# An antibody Fv against a YokE-like PH domain

Our target is a YokE-like PH domain-containing protein from Lachnospiraceae: MKVQKILLELKKNNLLDDRDIFTYATIQNAFGGAIEVIRGGVLISVCHEKLYIHRAKLDNSYGECYFEFYVSELQDVKGKAGLFGGRFSFVVNGQRYRFQLPSRANAFVDYFTKK

Our starting binder is an antibody Fv: VH: EVQLVQSGPELKKPGASVKVSCKASGYTFLMYSINWVRQAPGQGLEWMGWISTDEDKPTYADDFKGRFVFSLDTSVSTAYLQISSLKAEDTAVYYCERLGQPTNWGQGTLVTVSS VL: DIQVTQSPSSLSASVGDRVTITCITSTDIFVPLNWYQQKPGKVPKLLISGDGILQPGVPSRFSGSGSGTDFTLTISSLQPEDVATYYCLQDDDGILTFGQGTKVEIK

Folding the sequences together gives this model.
Amino acid sequence: MKVQKILLELKKNNLLDDRDIFTYATIQNAFGGAIEVIRGGVLISVCHEKLYIHRAKLDNSYGECYFEFYVSELQDVKGKAGLFGGRFSFVVNGQRYRFQLPSRANAFVDYFTKK
Amino acid sequence: EVQLVQSGPELKKPGASVKVSCKASGYTFLMYSINWVRQAPGQGLEWMGWISTDEDKPTYADDFKGRFVFSLDTSVSTAYLQISSLKAEDTAVYYCERLGQPTNWGQGTLVTVSS
Amino acid sequence: DIQVTQSPSSLSASVGDRVTITCITSTDIFVPLNWYQQKPGKVPKLLISGDGILQPGVPSRFSGSGSGTDFTLTISSLQPEDVATYYCLQDDDGILTFGQGTKVEIK
Repeated sequence: MKVQKILLELKKNNLLDDRDIFTYATIQNAFGGAIEVIRGGVLISVCHEKLYIHRAKLDNSYGECYFEFYVSELQDVKGKAGLFGGRFSFVVNGQRYRFQLPSRANAFVDYFTKK
Repeated sequence: EVQLVQSGPELKKPGASVKVSCKASGYTFLMYSINWVRQAPGQGLEWMGWISTDEDKPTYADDFKGRFVFSLDTSVSTAYLQISSLKAEDTAVYYCERLGQPTNWGQGTLVTVSS
Repeated sequence: DIQVTQSPSSLSASVGDRVTITCITSTDIFVPLNWYQQKPGKVPKLLISGDGILQPGVPSRFSGSGSGTDFTLTISSLQPEDVATYYCLQDDDGILTFGQGTKVEIK
């Protein structure tokens, strides 16, 4: 599926706004927490004040919503972009969520980490 | 299993064009950028540039601005390298590399340019 | 335009020797240096990324160090399977540059 079609679908479904704050990622959370283990890729998107995390499929489309948070409730946000991928993490309700980002995810990281 | 499978060897005359394909499988294609690297016979690795798969945006090394074009077809998880106005000095193995951790390399495509 | 000078161009050492390969950049870099291995007849593979992070399956005898302009790949005890050409890769603001390569052979 072409990336432009995926973005239009997200916008149609109110999962992404015109700021285009989104990334594919791999969720890295440890086993045995309060959150069930989610394996494989995710698609993270922001629409207005909410952050959505959906399953990413092998054809680049997105599936079920795993998590939905208010952006304002994200605590201790950390991110670093990199050539071979980046890292992104935050805390909500005492639980840390960790992600491996694709290469050169600077715009996504900057949205959450710039002062 | 992550794989990058490149198109077969090419024998071309000076002035012709060639299009090398790099078909990715086993992962979410939009999650990783594609790096293009060439290696002339008996020589070292030479970075040509990369293409962001989620933005469909190429970046070229200075020596590869002009006759070299990176493109994508994300519907079939494939990256392309097109070389126009081929010269004898373009004779090399051309590699695609998935930028990520771990990285993955295509098997290489030998392009031979001779009169 | 950033230059990367890799040395030596080749070396020959005995099994068990400590081997060091150096890359010097023309300016300070903010992104750590990466190291690749290419065995004869094989495609290259990433050994060490960025902050000296060994890639999965890479033996612990490989390490990367350095800062500013001086960076070193070390093989603490050379093994026969380490016969390869090694390349550093510099990332300067999205522009990548390979070093010229170092061919490592066994005496």

Numbering runs sequentially along each chain. H: marks the heavy chain, L: the light chain, and unprefixed residues are the target's. Every structure and binding effect we discuss is computed rather than measured.

At the starting site, CDR-H1 lies against strand residues Y24 to T26 and the loop from K57 to N60. CDR-H3 and the light chain surround the hydrophobic loop residues L83 and F84, while L:D51 and L:D91 form salt bridges with K80 and R104. Each round modifies the baseline, our best design so far.

## CDR-H1 and the F84 loop

Round 1 combines H:T28I in CDR-H1 with H:L99I and H:G100F in CDR-H3, and predicted affinity falls. Originally, H:T28 touches Y24 and N60 and hydrogen-bonds to the K57 backbone, H:L99 covers L83 and F84, and H:G100 grazes F84. The variant has no reliable pose, so we cannot single out a cause.

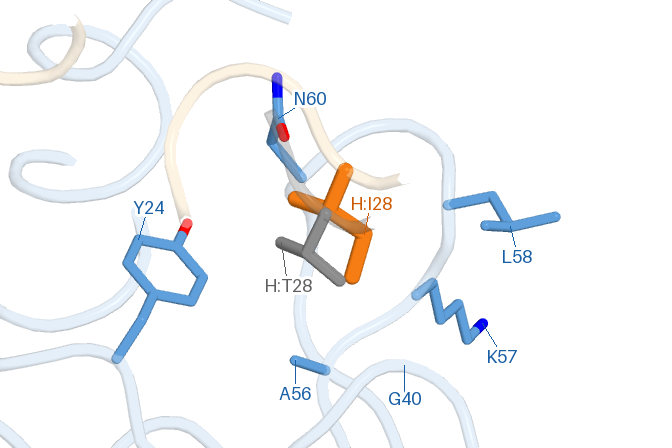
H:T28I near Y24, K57 and N60, with the old side chain gray, the new one orange and target residues blue. These views use one predicted model apiece and draw its polar contacts as dashes; the description keeps to bonds found in a majority of the models.

In round 2 the binder is changed by H:Y27F, H:G100M and, in CDR-L3, L:D91T. Predicted binding is impaired. H:Y27 only brushes L58, but L:D91 contacts L83 and pairs with R104. Threonine cannot supply that charge, a possible cost, though the new placement is too uncertain to tell.

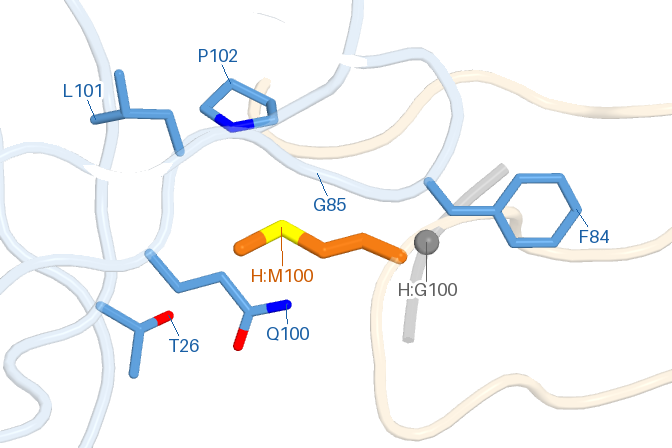
H:G100M beside F84, Q100 and P102.

Looking at H:T28V in round 3, the predicted verdict is favorable. Valine swaps threonine's hydroxyl for a methyl, giving up the K57 hydrogen bond but adding A56 and L58 to its packing against Y24 and N60. Although H:L99 loses touch with L83, nonpolar contact here appears worth more than the polar bond. This becomes our baseline.

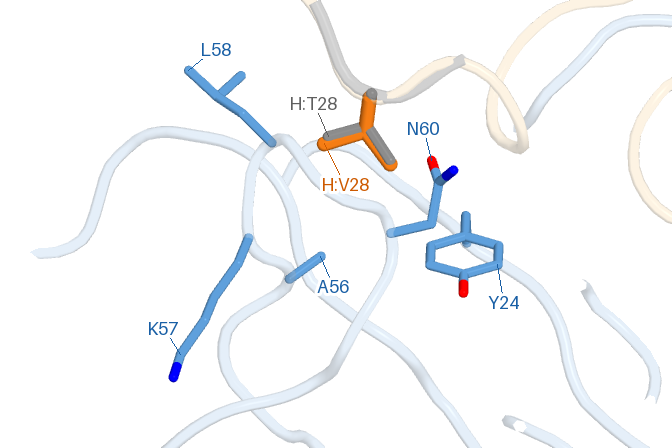
H:T28V among Y24, A56, L58 and N60.

In round 4 we examine H:T103Y and L:L89Y, one in each CDR3. Modelled binding is sharply diminished. H:T103 rests on F84, and L:L89 lies at the edge of L83 and F84. Two tyrosines may overcrowd this space, but no dependable pose confirms it.

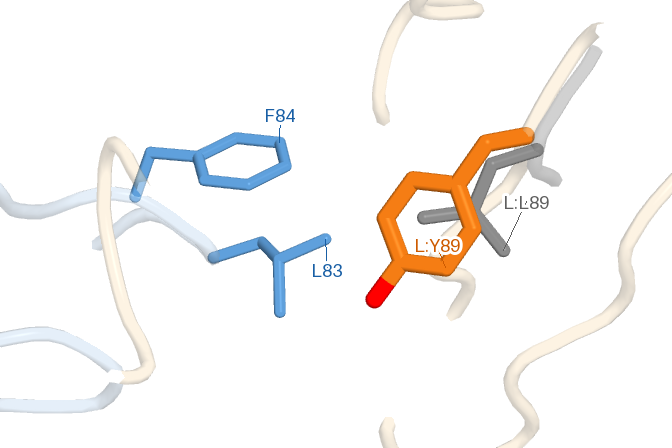
L:L89Y near L83 and F84, with the variant laid onto the earlier design's pose.

For round 5, the model says H:G26V with H:M31L weakens the interface. In CDR-H1, H:G26 skims L58, while H:M31 lies along Y24, A25 and T26. Branched leucine may follow that strand less easily than flexible methionine, or the loop may need its glycine. The unresolved pose leaves both possibilities open.

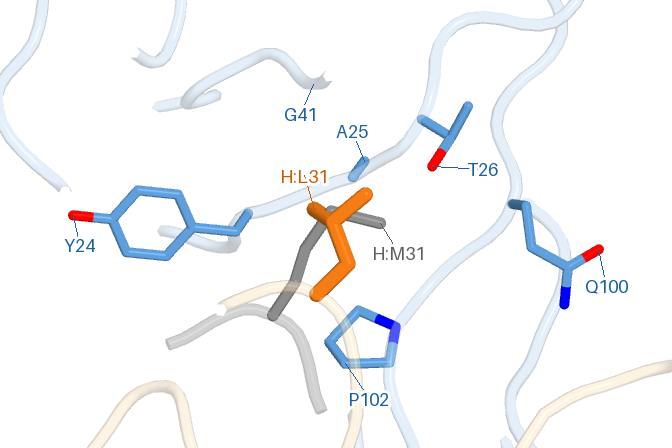
H:M31L beside Y24, A25 and T26.

## The heavy chain near S103 and Y24

Round 6 brings H:S33N in CDR-H1, and predicted affinity is about unchanged. Serine already hydrogen-bonds to S103. Asparagine keeps that bond and also reaches the S103 backbone, perhaps gaining little because polar groups must shed water to pair. We keep serine.

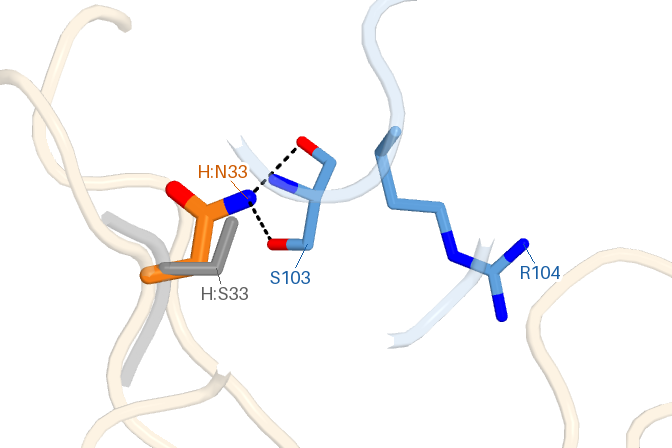
H:S33N beside S103 and R104.

In round 7 the binder takes H:V28I and, in CDR-H2, H:D54T. What follows is a predicted enhancement. Isoleucine retains Y24, A56 and L58 and trades N60 for K57. At H:54, an aspartate that hardly reaches V3 becomes a threonine resting on F22. Both add nonpolar character, and we carry both forward without knowing their separate shares. Isoleucine at H:28 is evidently acceptable, despite round 1.

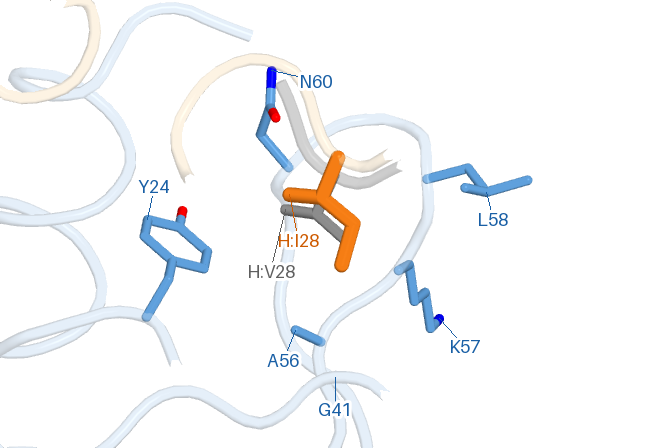
H:V28I among Y24, A56, K57 and L58.

## Around L83 and F84

Looking at round 8, with H:L99Y, H:Q101Y and L:L96I, the computed verdict is strongly unfavorable. In the baseline these CDR3 residues enclose the target loop: H:L99 meets L83 and F84, H:Q101 meets F84, and L:L96 meets L83. Crowding by the new rings is plausible, but the variant cannot be placed with confidence.

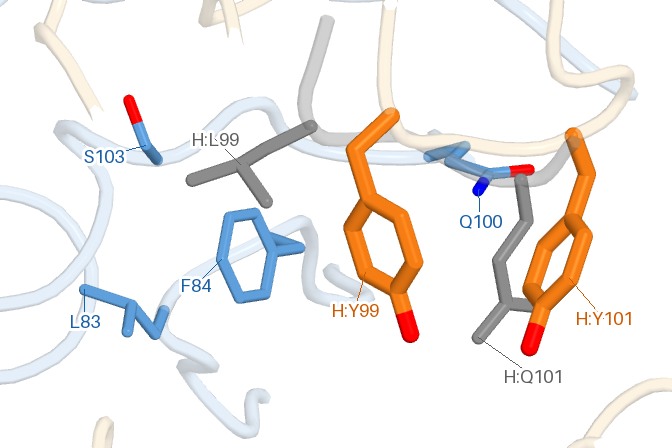
H:L99Y and H:Q101Y around L83 and F84.

Round 9 examines H:Q101L together with L:N34W in CDR-L1. Binding is predicted to drop. Both positions still touch F84, and tryptophan adds L83, but framework residue L:Y36 loses its F84 contact. The large ring may disturb the existing fit, so extra hydrophobic surface is no guarantee.

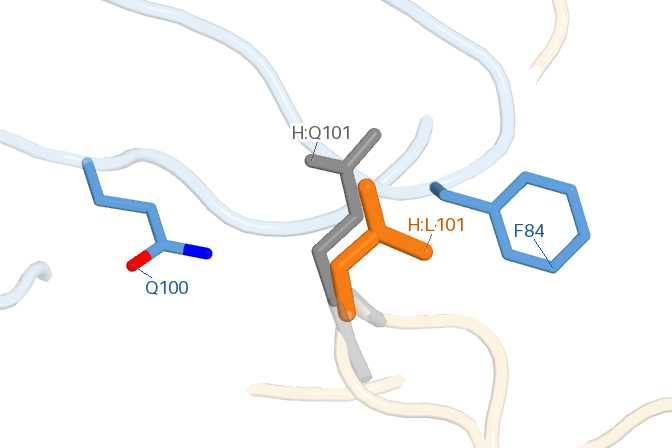
H:Q101L beside F84 and Q100.

## Along CDR-H1

In round 10, the model says H:I28A, H:F29M and H:G100A together loosen the interface. Alanine at H:28 only grazes K57, L58 and N60, where isoleucine fills the space by Y24, A56, K57 and L58. H:M29 makes a backbone hydrogen bond to N60, which H:F29 barely reaches in this baseline, and H:100 stays marginal to F84. Lost packing at H:28 is the likeliest explanation.

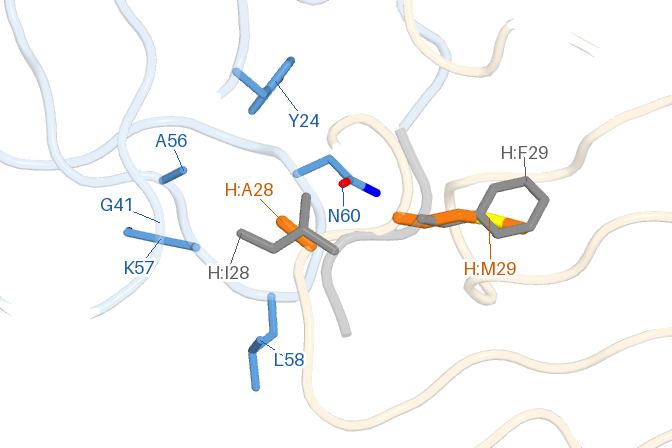
H:I28A and H:F29M near Y24, K57, L58 and N60.

Round 11 pairs H:S33N with L:P32K in CDR-L1, and predicted affinity improves. Serine now scarcely meets S103, whereas asparagine bonds to it and to its backbone. Neither residue at L:32 has a steady target contact. Since H:S33N alone was neutral earlier, the gain may reflect the new context or an indirect effect of lysine. Both changes join the baseline.

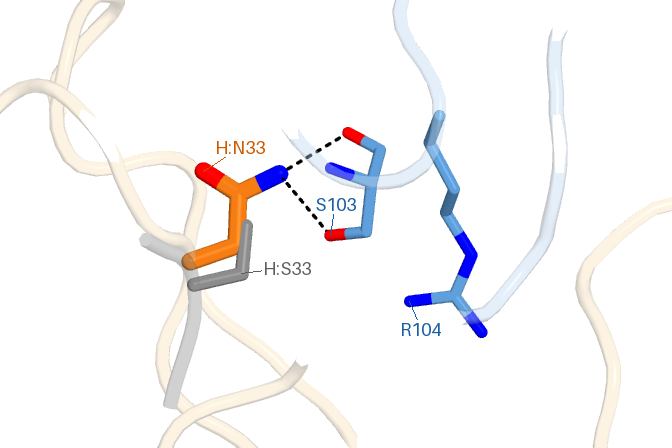
H:S33N next to S103 and R104.

In round 12 the binder is changed by H:F29N and H:L30Y, with a large predicted impairment. Both original residues hydrogen-bond to N60 through their backbones, and H:L30 nestles against V3, Y24 and N60. No trustworthy pose emerges. Tyrosine may be too bulky, or losing phenylalanine may unsettle the loop.

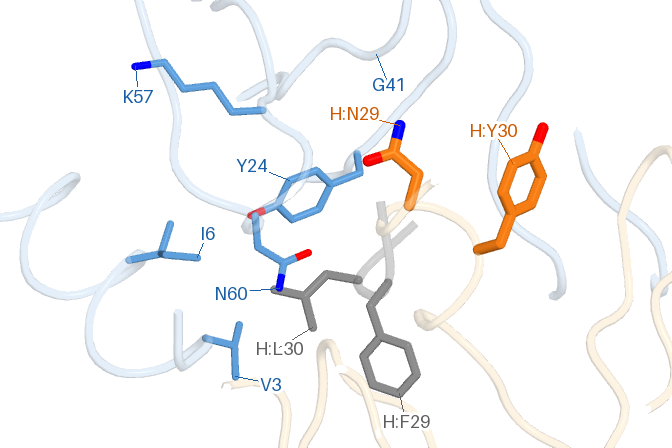
H:L30Y and H:F29N near V3, Y24 and N60, with the variant superimposed on the earlier design's pose.

Looking at H:I28T, H:L30E and H:T54I in round 13, the modelled verdict is heavily unfavorable. All three positions touch Y24 in this baseline. Threonine reverses the nonpolar gain at H:28, and glutamate puts a charge where leucine meets V3. Either could hurt, although the variant's position is uncertain and H:T54I may contribute.

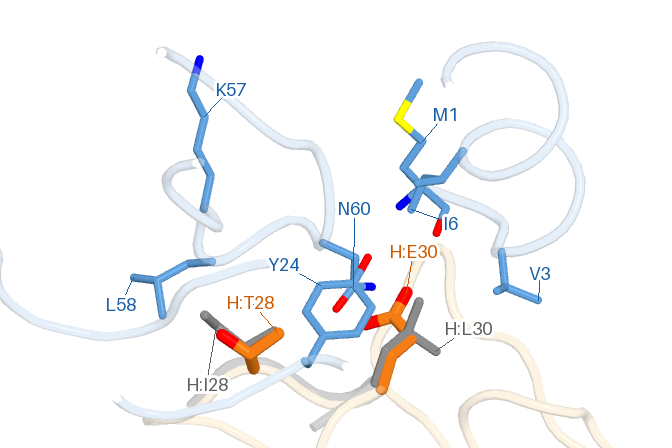
H:I28T and H:L30E near V3, Y24 and L58, with the variant overlaid on the earlier design's pose.

## From L83 to R104

Round 14 examines H:Y27W, H:L99S and L:L89F. Predicted binding is greatly diminished. H:L99 currently packs against F84 and S103, while H:Y27 and L:L89 only brush L58 and L83, respectively. Serine would remove nonpolar cover from F84 as the other positions grow, but without a credible pose this remains an inference.

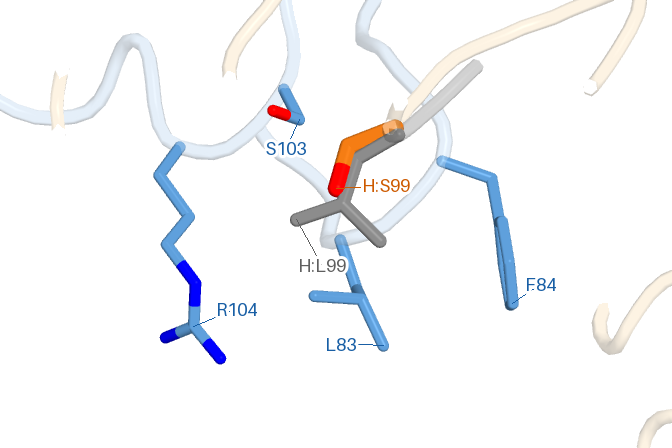
H:L99S near L83, F84 and S103.

For round 15, the model says L:V31D, L:S49L and L:D91E strengthen the interface. Glutamate, longer than aspartate, keeps the L83 contact and adds a hydrogen bond to its backbone. At framework position L:49, leucine replaces serine against F84, a plausible nonpolar match. L:31, in CDR-L1, has no stable contact before or after.

The heavy chain's contacts shift too. H:M31 and H:Y32 gain P102, and the H:M31 backbone bonds to S103, while H:N33 loses its S103 bonds and H:W50 leaves R104. We keep all three changes and credit them jointly.

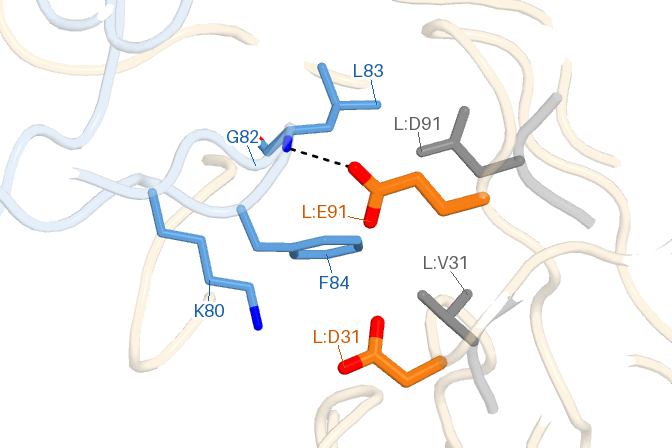
L:D91E and L:V31D, shown with K80, L83 and F84.

Round 16 brings H:T54L, and predicted affinity declines. Threonine now rests against R104, whereas leucine turns to F22 and Y24. H:W50 regains R104, but H:M31 and H:Y32 lose P102, and the H:M31 backbone bond to S103 goes. The larger side chain seems to buy local packing at its neighbors' expense, so threonine stays.

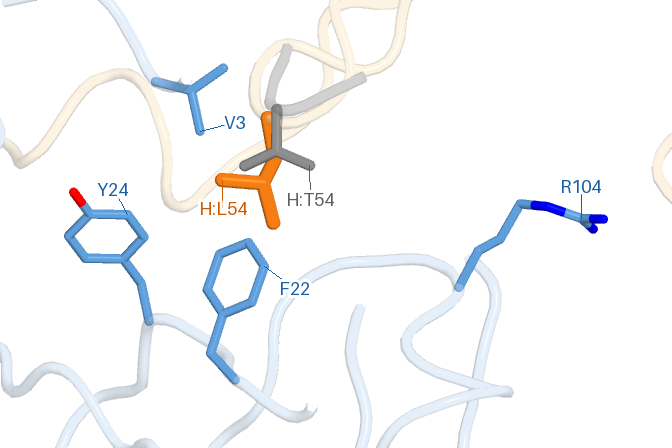
H:T54L among F22, Y24 and R104.

## What this target wants

Our best design comes from round 15. It carries H:T28I, H:S33N, H:D54T, L:V31D, L:P32K, L:S49L and L:D91E, and is predicted to bind far better than the start, with a confidently modelled interface.

Its sequence is: VH: EVQLVQSGPELKKPGASVKVSCKASGYIFLMYNINWVRQAPGQGLEWMGWISTTEDKPTYADDFKGRFVFSLDTSVSTAYLQISSLKAEDTAVYYCERLGQPTNWGQGTLVTVSS VL: DIQVTQSPSSLSASVGDRVTITCITSTDIFDKLNWYQQKPGKVPKLLILGDGILQPGVPSRFSGSGSGTDFTLTISSLQPEDVATYYCLQEDDGILTFGQGTKVEIK

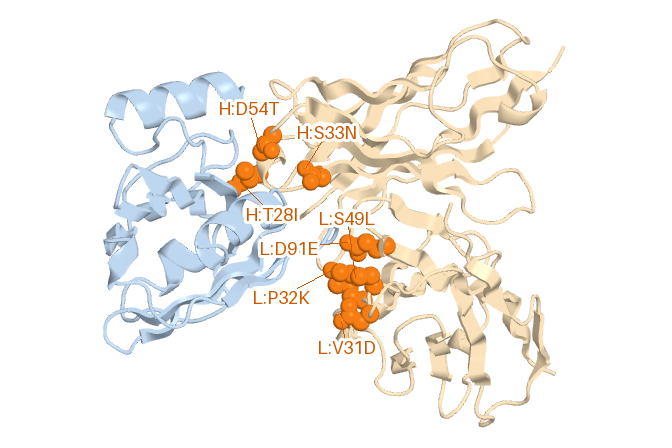
The whole final complex, with the target pale blue, the binder pale orange and side chains that differ from the start as orange spheres.

Along the Y24 face, the predictions favor nonpolar side chains: valine or isoleucine at H:28, leucine at H:30 and methionine at H:31. Backbone hydrogen bonds from H:29 and H:30 to N60, and from H:31 to S103, accompany that packing.

Around L83 and F84, they favor a mostly aliphatic lining of H:L99, L:L46, L:L49, L:L89 and L:L96, completed by H:T103, H:W50 and L:Y36. Acidic residues serve the polar partners: L:D51 pairs with K80, H:E55 with R104, and L:E91 with the L83 backbone.

The predictions discourage leucine in place of threonine at H:54. More tentatively, since these changes come only in combinations, they argue against alanine at H:28, charge or bulk at H:30, replacing H:G100, and crowding new aromatic rings around L83 and F84.